The target was the FeS assembly SUF system protein from Bacteroidota.

Target sequence: MDENNPNQNTNTVSENYPVTEDRVIDAIRMVYDPELPVNVYDLGLIYEINITPPDEVHIVMTLTTPNCPSALTLPGEVETMVCSLPEVGKCTLEVTFDPPYTMDMMTDAAKLEMGLMY

Starting nanobody, numbered sequentially along the chain: QVKLEESGGGSVQAGGSLRLSCAASGHIDNILAMGWFRQVPGKEREGVARINSLGGITWYADSVRDRFTISQDNAKNTVYLQMNSLKLEDTAIYYCTLRYRDYGIYGSFKDVWGQGTQVTVSS

Modelled complex:
């Protein structure tokens, strides 16, 4: 007998289903910079999301201000949101400053919210 | 070393309720998620519910959705599983799990398992 819901998804409980980039992006959008009123994805802090099917995620990210103490916690928060996803079996994260972050990396909506558009 | 202590298992008639508790102790920094798996003898373990340490995001197996509720008390590093409307097929050993960062750098985690608590549902 199959205990899965037959009209939805037969693989939800006892088997992996693949991690997707959209799912990872949604998780990252829950993480906000403590100094800026914008999530880290729309800030442009995520340089790469690399998925190796079925369950491996590697994230390359940067920071706006590496000397600020609160900036030291953002990689841990991104890791927590992504690595806690049930479909993720391996999760790695790299912080880089190459290329250096620039405000041009923000979405236009984020720039407007920050008051950087004139 | 992180240790998990489970409680609240037992026997109940179908349609009844039980509440499982799991307390984490030891070095508790860097927890990513806590949750519950279950195992019926002769079958593979299956995930039941998970709650993460950032914002309390939850996940449920489809077979228990709307009947089970996971919750946490962060002050006590304790997770709870409220199991309502129990069915015969919920009979299993229930294991508490904890996922945490294994090192001080990002990208490595470790899963810790409790010893399990028996839940038996009878007609």
């Amino acid at each position: 007998m199959d205990e899965n819901n037959p009209n939805q998804n037969t693989n939800t409980v006892s088997e992996n289903y693949p991690v997707t980039e959209d799912r990872v992006i949604d998780a990252i959008r829950m993480v906000y910079d403590p100094e800026l009123p914008v999530n880290v994805y729309d800030l442009g802090l995520i340089y790469e999301i690399n998925i190796t099917p079925p369950d491996e995620v590697h994230i390359v990210m940067t920071l706006t201000t590496p000397n600020c103490p609160s900036a030291l916690t953002l990689p841990g928060e991104v890791e927590t949101m992504v690595c806690s996803l049930p479909e993720v079996g391996k999760c790695t994260l790299e912080v880089t400053f190459d290329p250096p972050y620039t405000m041009d990396m923000m979405t236009d909506a984020a720039k407007l919210e920050m008051g950087l558009m004139y | 070393q992180v240790k998990l202590e489970e409680s609240g298992g037992g026997s109940v008639q179908a349609g009844g309720s039980l509440r499982l508790s799991c307390a984490a102790s030891g070095h508790i920094d860097n927890i990513l998620a806590m949750g519950w798996f279950r195992q019926v003898p002769g079958k593979e373990r299956e995930g039941v519910a998970r709650i993460n340490s950032l914002g309390g995001i939850t996940w449920y197996a489809d077979s228990v959705r709307d009947r089970f509720t996971i919750s946490q008390d962060n002050a006590k590093n304790t997770v709870y599983l409220q199991m309502n409307s129990l069915k015969l097929e919920d009979t299993a050993i229930y294991y508490c799990t904890l996922r945490y960062r294994d090192y001080g750098i990002y990208g490595s985690f470790k899963d810790v398992w409790g010893q399990g608590t028996q839940v038996t549902v009878s007609s």

All structures and binding outcomes here were computed, and none was measured.

## Variant 1: N52S

N52, in the binder's CDR2, made a hydrogen bond to target S84. With serine there, the nanobody was predicted to bind far more weakly than the starting design, and it could not be placed reliably on the target. Serine can also form hydrogen bonds, but may have been too short to make this one.

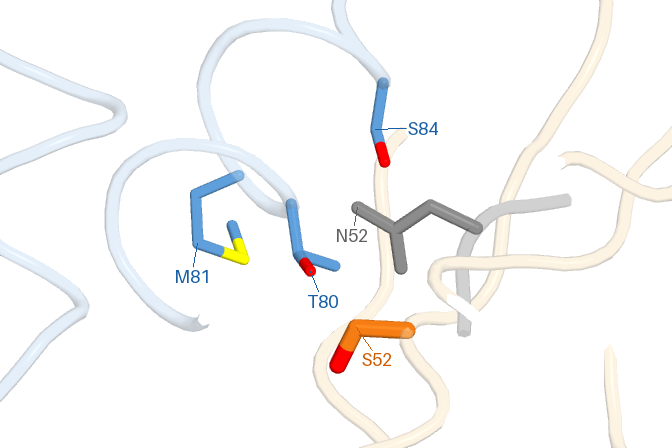
N52S near target T80, M81 and S84, with the old side chain in gray, the new one in orange and target residues in blue. The close-ups each come from a single predicted structure, whose polar contacts are dashed; only those that persist from model to model count as bonds in the text.

## Variant 2: R99Y

Binder R99, in CDR3, hydrogen-bonded to the backbone of target C83 and V88. The tyrosine variant came out far behind in the prediction, with no dependable binding geometry. Arginine offers backbone carbonyls several donors at the end of a flexible chain, an arrangement that a rigid ring with one hydroxyl probably could not replace.

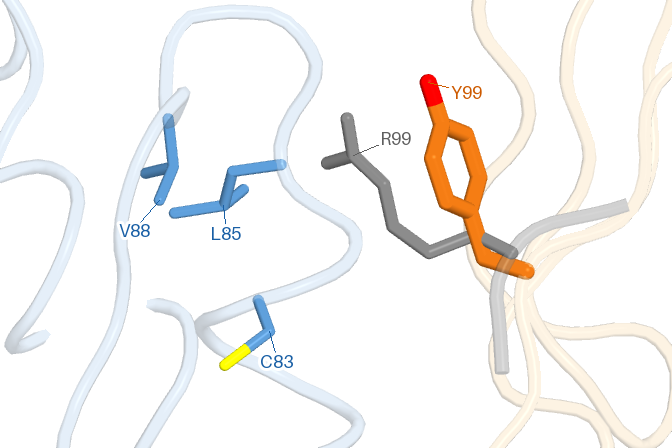
R99Y laid onto the earlier pose, beside target C83, L85 and V88.

## Variant 3: S53Y/R99M

In CDR2, S53 only grazed target T80, while R99 made the backbone hydrogen bonds just described. This pair was expected to hurt badly, and the model left the complex unresolved. Methionine cannot donate those bonds, which fit the R99Y result, but the added bulk at position 53 could also have contributed.

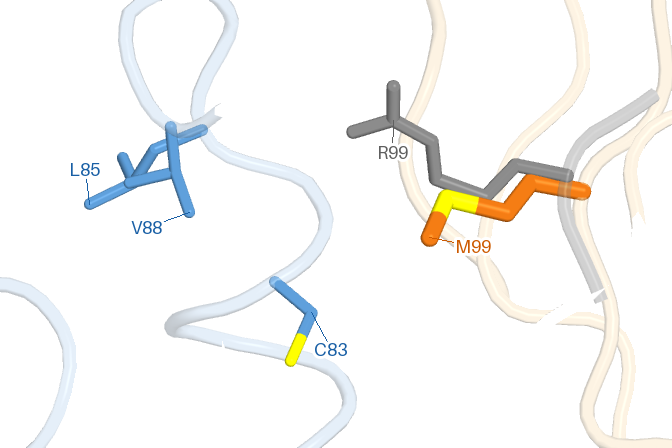
R99M laid onto the earlier pose, beside target C83, L85 and V88.

## Variant 4: N52Q

This mutation kept the amide of N52, the partner of target S84, and lengthened the side chain by a methylene. Predicted binding was weaker, and the nanobody's placement was uncertain. With both a shorter and a longer polar residue falling behind, the site seemed to need asparagine's particular reach.

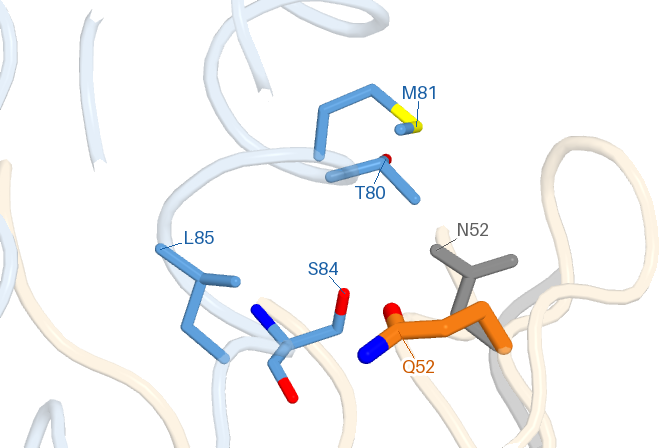
N52Q laid onto the earlier pose, near target T80, M81, S84 and L85.

## Variant 5: L32Q/R50K

CDR1 residue L32 rested against target T80, and CDR2 residue R50 lightly brushed target S84, L85 and P86. The double mutant was expected to be a much weaker binder and gave no trustworthy pose. Either a more polar side chain against the target helix or the loss of arginine's broad head group might have been responsible.

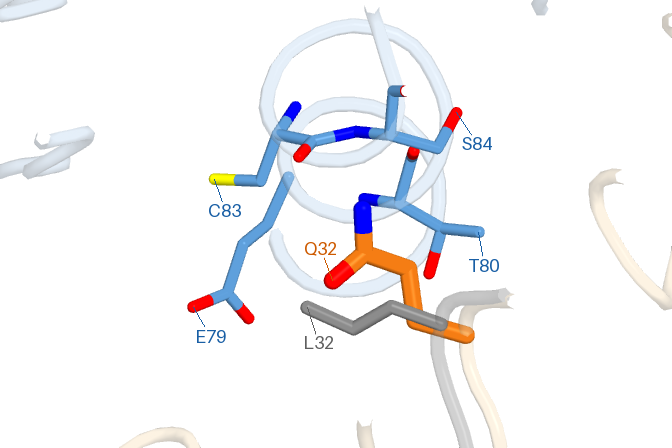
L32Q laid onto the earlier pose, near target E79, T80, C83 and S84.

## Variant 6: G55F

G55, in CDR2, had no consistent contact with the target. Phenylalanine was predicted to tighten binding, and this variant replaced the starting design as the running best. The pose shifted, and the new ring lay against target M30 and M81. Flexible, nonpolar methionines fit well around aromatic rings, so covering more of this patch was the likely benefit.

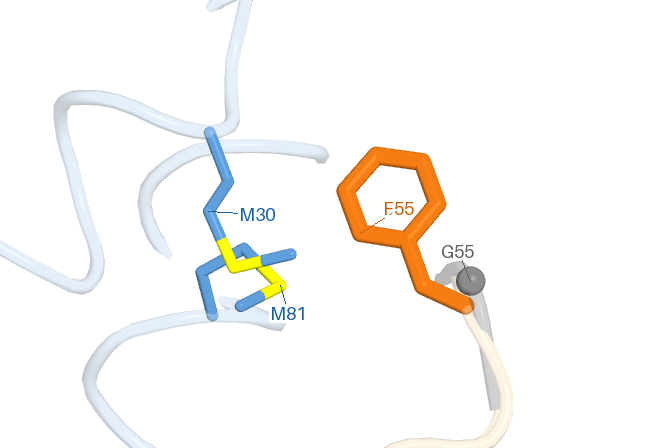
G55F with target M30 and M81.

## Variant 7: R101K/S108G

Both mutations were in CDR3, where R101 leaned on target E79 and formed a salt bridge with it, and S108 had marginal contact with target E79 and C91. The variant fell far behind the running best in the prediction, without a well-defined complex. Lysine kept the charge but may have paired less well with the carboxylate, and glycine may have loosened the loop. The effects could not be separated.

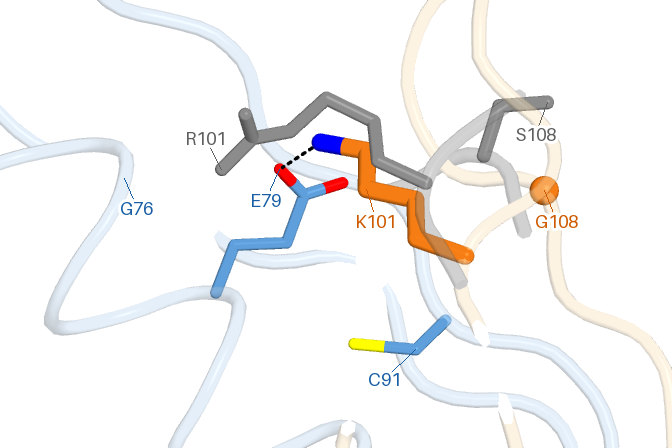
R101K/S108G near target G76, E79 and C91.

## Variant 8: I57T/G107L

I57, in CDR2, sat against target M30 and M81, and the backbone of G107, in CDR3, hydrogen-bonded to target E79. Together the mutations were expected to hurt greatly, and no reliable pose emerged. Threonine offered the methionines less nonpolar surface, while leucine added bulk and restricted the backbone. This variant could not show which mattered.

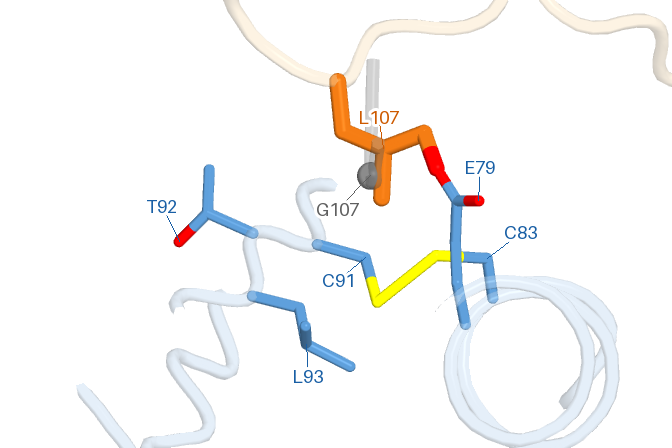
G107L near target E79, C83, C91, T92 and L93.

## Variant 9: D29G

D29, in CDR1, made no lasting contact with the target. The glycine variant came out ahead in the prediction and became the running best, carrying D29G/G55F. G29 had no steady contact either, although binder R50 gained a hydrogen bond to the backbone of target S84. Local contacts did not explain the gain; a freer loop or less negative charge facing an acidic target might have played a part.

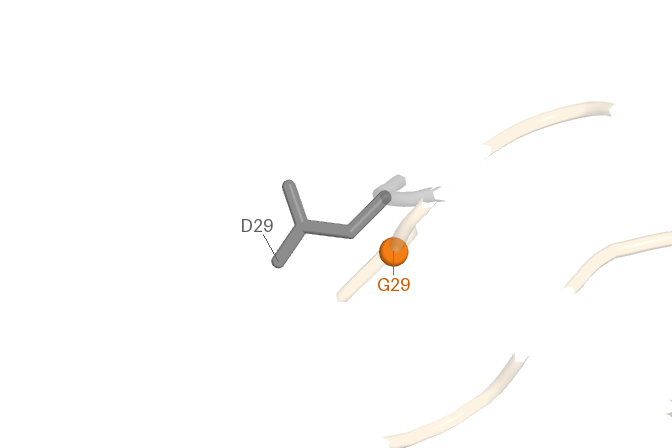
D29G, with the old binder laid onto the new pose and no target residue close enough to draw.

## Variant 10: F55Y

The ring of binder F55 covered target M30 and M81. Adding a hydroxyl left predicted binding essentially unchanged, so the running best kept phenylalanine. Y55 touched the same methionines, and binder F109 gained contact with target G89. The ring appeared to be what counted at position 55.

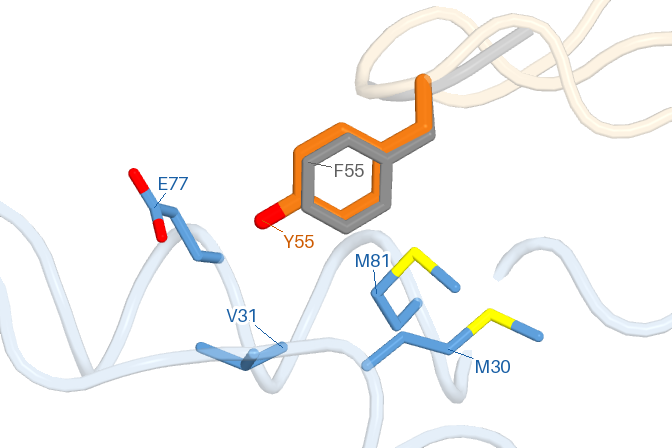
F55Y among target M30, V31, E77 and M81.

## Variant 11: I57T

In the running best, binder I57 lay against target M30. Threonine, now introduced alone, was expected to give a weaker binder. It only skimmed target M30 and M81, and binder Y106 lost its contact with target E79. A smaller, more polar side chain probably suited the methionine patch poorly, which could account for some of the loss in variant 8.

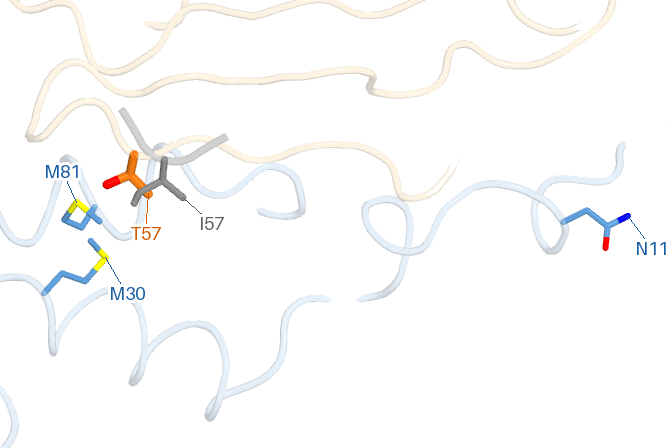
I57T near target N11, M30 and M81.

## Variant 12: Y106I/G107L

In CDR3, Y106 spread across target P75, G76, E79 and L93, while G107 was only loosely in touch with target E79, C91, T92 and L93. The pair was predicted to bind more tightly and joined D29G/G55F in the running best.

I106 lay on target strand residues T92 and E94. L107 took over the contacts with target P75, E79 and L93, and formed a backbone-to-backbone hydrogen bond with L93. Binder R101 gained contact with target G76 and a hydrogen bond to its backbone, and binder I57 regained target M81. Binder R50 and L54 lost contact with target P86 and T80, respectively.

The loop seemed to fit better between the target's helix and strand. Leucine may have needed the space that tyrosine vacated, which would also fit variant 8, but neither mutation was tested alone.

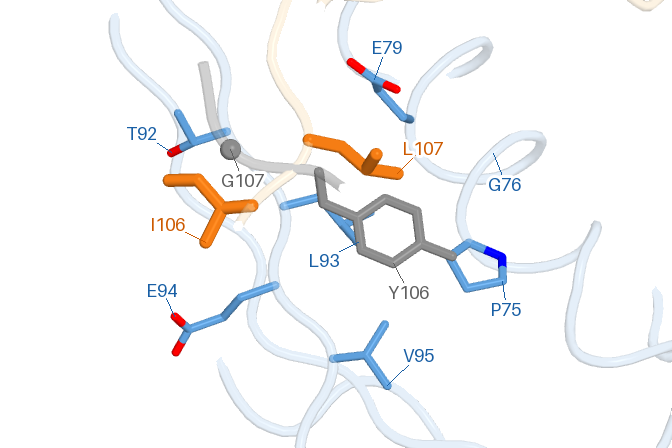
Y106I/G107L with target P75, G76, E79 and T92 through V95.

## Variant 13: F109P

F109, in CDR3, lay over target C83, G89, K90 and C91. Proline was expected to hurt, and of those contacts it kept only C83 and C91. Binder R101 also lost its hold on target G76 and its hydrogen bond to target T80. New contacts from binder F37, R50 and T58 to target E15, P86 and N11, respectively, did not compensate. Proline probably covered too little surface and may have distorted the loop.

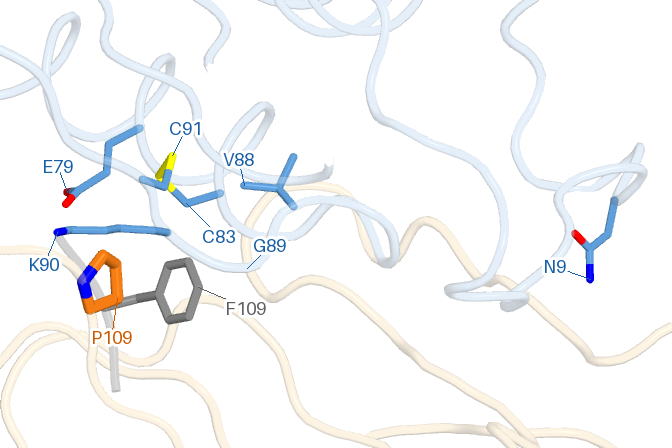
F109P near target E79, C83 and V88 through C91.

## Variant 14: R50V

Binder R50 now touched target V13 and hydrogen-bonded to the backbone of target S84. Valine put the variant far behind in the prediction. The pose moved, with V50 against target P86 and binder W59 against target R23. Binder F55, R101 and I106 lost contact with target M30, G76 and E94, respectively. These scattered losses suggested that arginine's reach and hydrogen bond helped orient the whole nanobody.

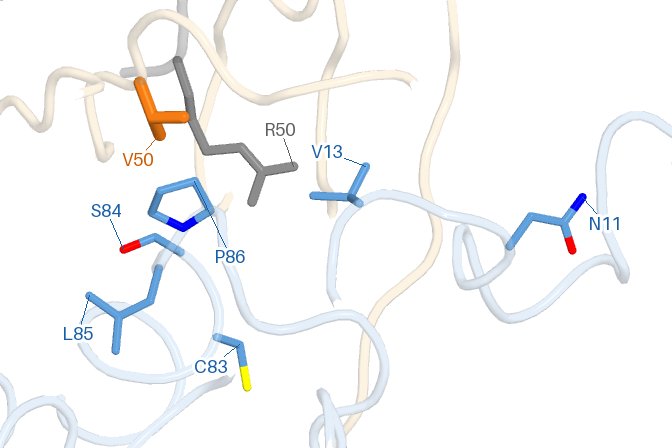
R50V near target N11, V13 and C83 through P86.

## Variant 15: L32P

Binder L32 was seated against target helix residues E79 and T80. The proline variant was predicted to bind much more weakly, and its position on the target was unclear. Proline is nonpolar but lacks leucine's reach and constrains the backbone, so it may have both removed the contact and bent CDR1.

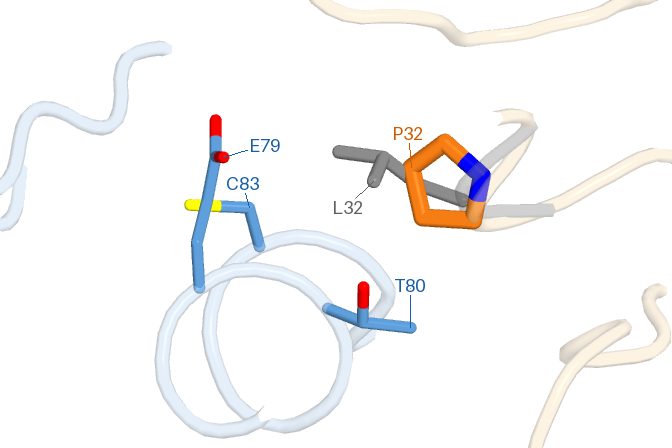
L32P laid onto the earlier pose, near target E79, T80 and C83.

## Variant 16: R50K/I106L

Binder R50 contacted target V13 and the S84 backbone, and binder I106 rested on target T92 and E94. These conservative mutations were expected to make a far weaker binder, with no settled pose. Lysine may not have reproduced arginine's hydrogen bonding, and leucine favors an extended backbone less than isoleucine does. R50K had also been in variant 5, but was never isolated.

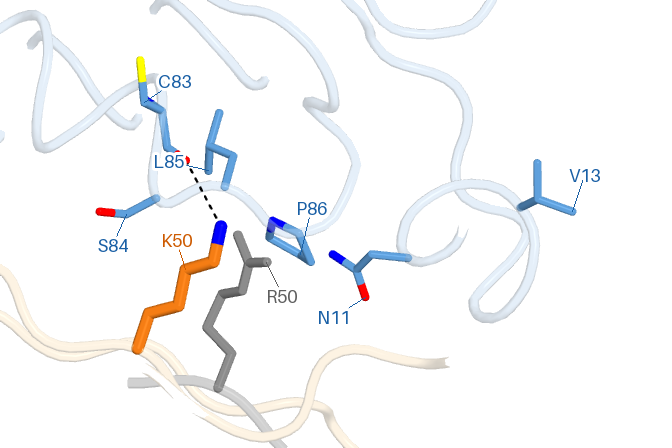
R50K near target N11, V13 and C83 through P86.

## Variant 17: F109Y

This mutation added a hydroxyl to the ring of binder F109, which covered target C83, G89, K90 and C91. The variant came out behind in the prediction. Y109 still lay against target C83, K90 and C91, and it made hydrogen bonds to the backbone of target G89 and K90. The contacts did not readily explain the loss, though those bonds may not have repaid the cost of stripping water from the hydroxyl.

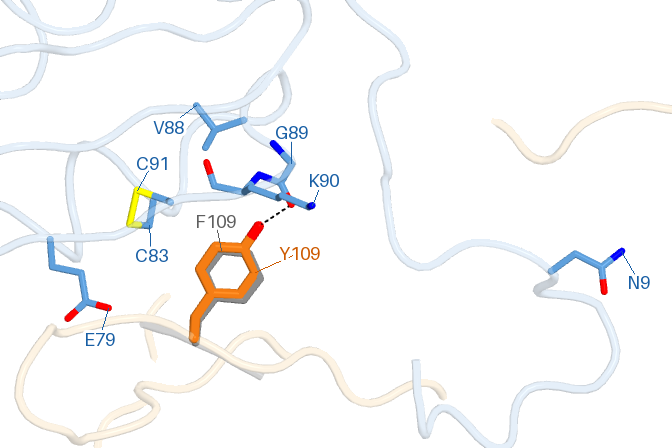
F109Y near target E79, C83 and V88 through C91.

## Variant 18: I106F/D111N

In CDR3, I106 contacted target T92 and E94, and D111 made glancing contact with target N9 and T10. Predicted binding dropped sharply, and the model found no convincing arrangement. A large ring might have crowded binder L107, or removing the charge at position 111 might have unsettled the loop.

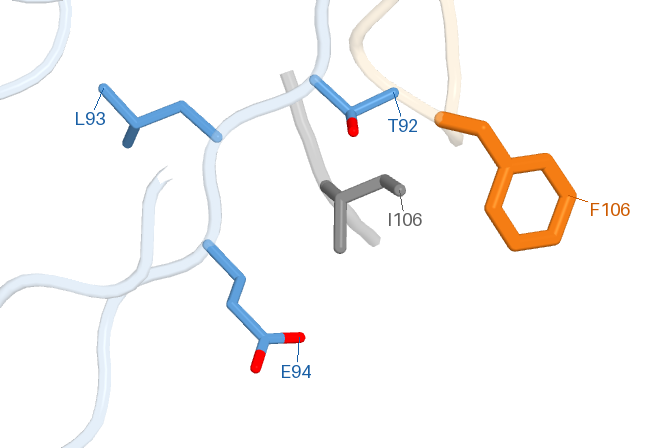
I106F laid onto the earlier pose, beside target T92, L93 and E94.

## The final design

The best design overall was variant 12, carrying D29G/G55F/Y106I/G107L. It was predicted to bind far more tightly than the starting nanobody, and its interface was modelled with confidence.

Final sequence: QVKLEESGGGSVQAGGSLRLSCAASGHIGNILAMGWFRQVPGKEREGVARINSLFGITWYADSVRDRFTISQDNAKNTVYLQMNSLKLEDTAIYYCTLRYRDYGIILSFKDVWGQGTQVTVSS

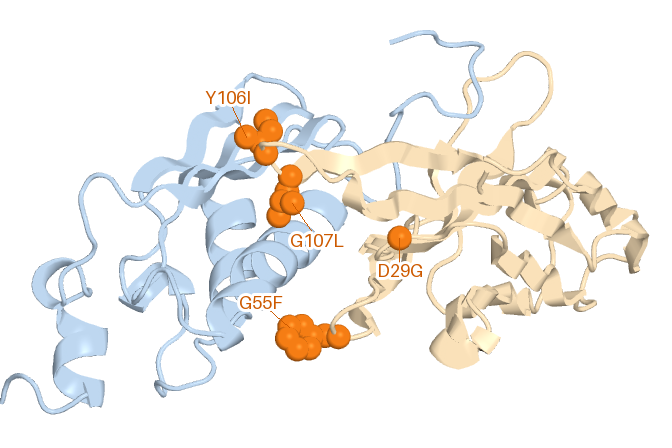
The final complex, with the target in pale blue, the binder in pale orange and side chains that differ from the start as orange spheres.

## What this target wanted

The predictions favored nonpolar cover around the target helix and precisely placed polar groups along it. Target M30 and M81 suited an aromatic ring at binder position 55, either phenylalanine or tyrosine, with isoleucine at 57. Binder L32 covered target E79 and T80. Toward the target strand, the favored residues were phenylalanine at 109 and the I106/L107 pair, with L107 bonded to the backbone of target L93. Glycine was preferred over aspartate at 29, away from the interface.

The favored polar anchors on the binder were N52 for target S84, R50 for the S84 backbone and R99 for the backbone of target C83 and V88. Binder R101 paired with target E79, although it was never mutated alone.

The predictions argued against shortening or lengthening N52, placing valine at 50 or tyrosine at 99, shrinking I57 to threonine, putting proline at 32 or 109, and adding a hydroxyl to F109. Every variant that swapped an interface arginine for lysine also fell far behind in the prediction, though each carried a second mutation.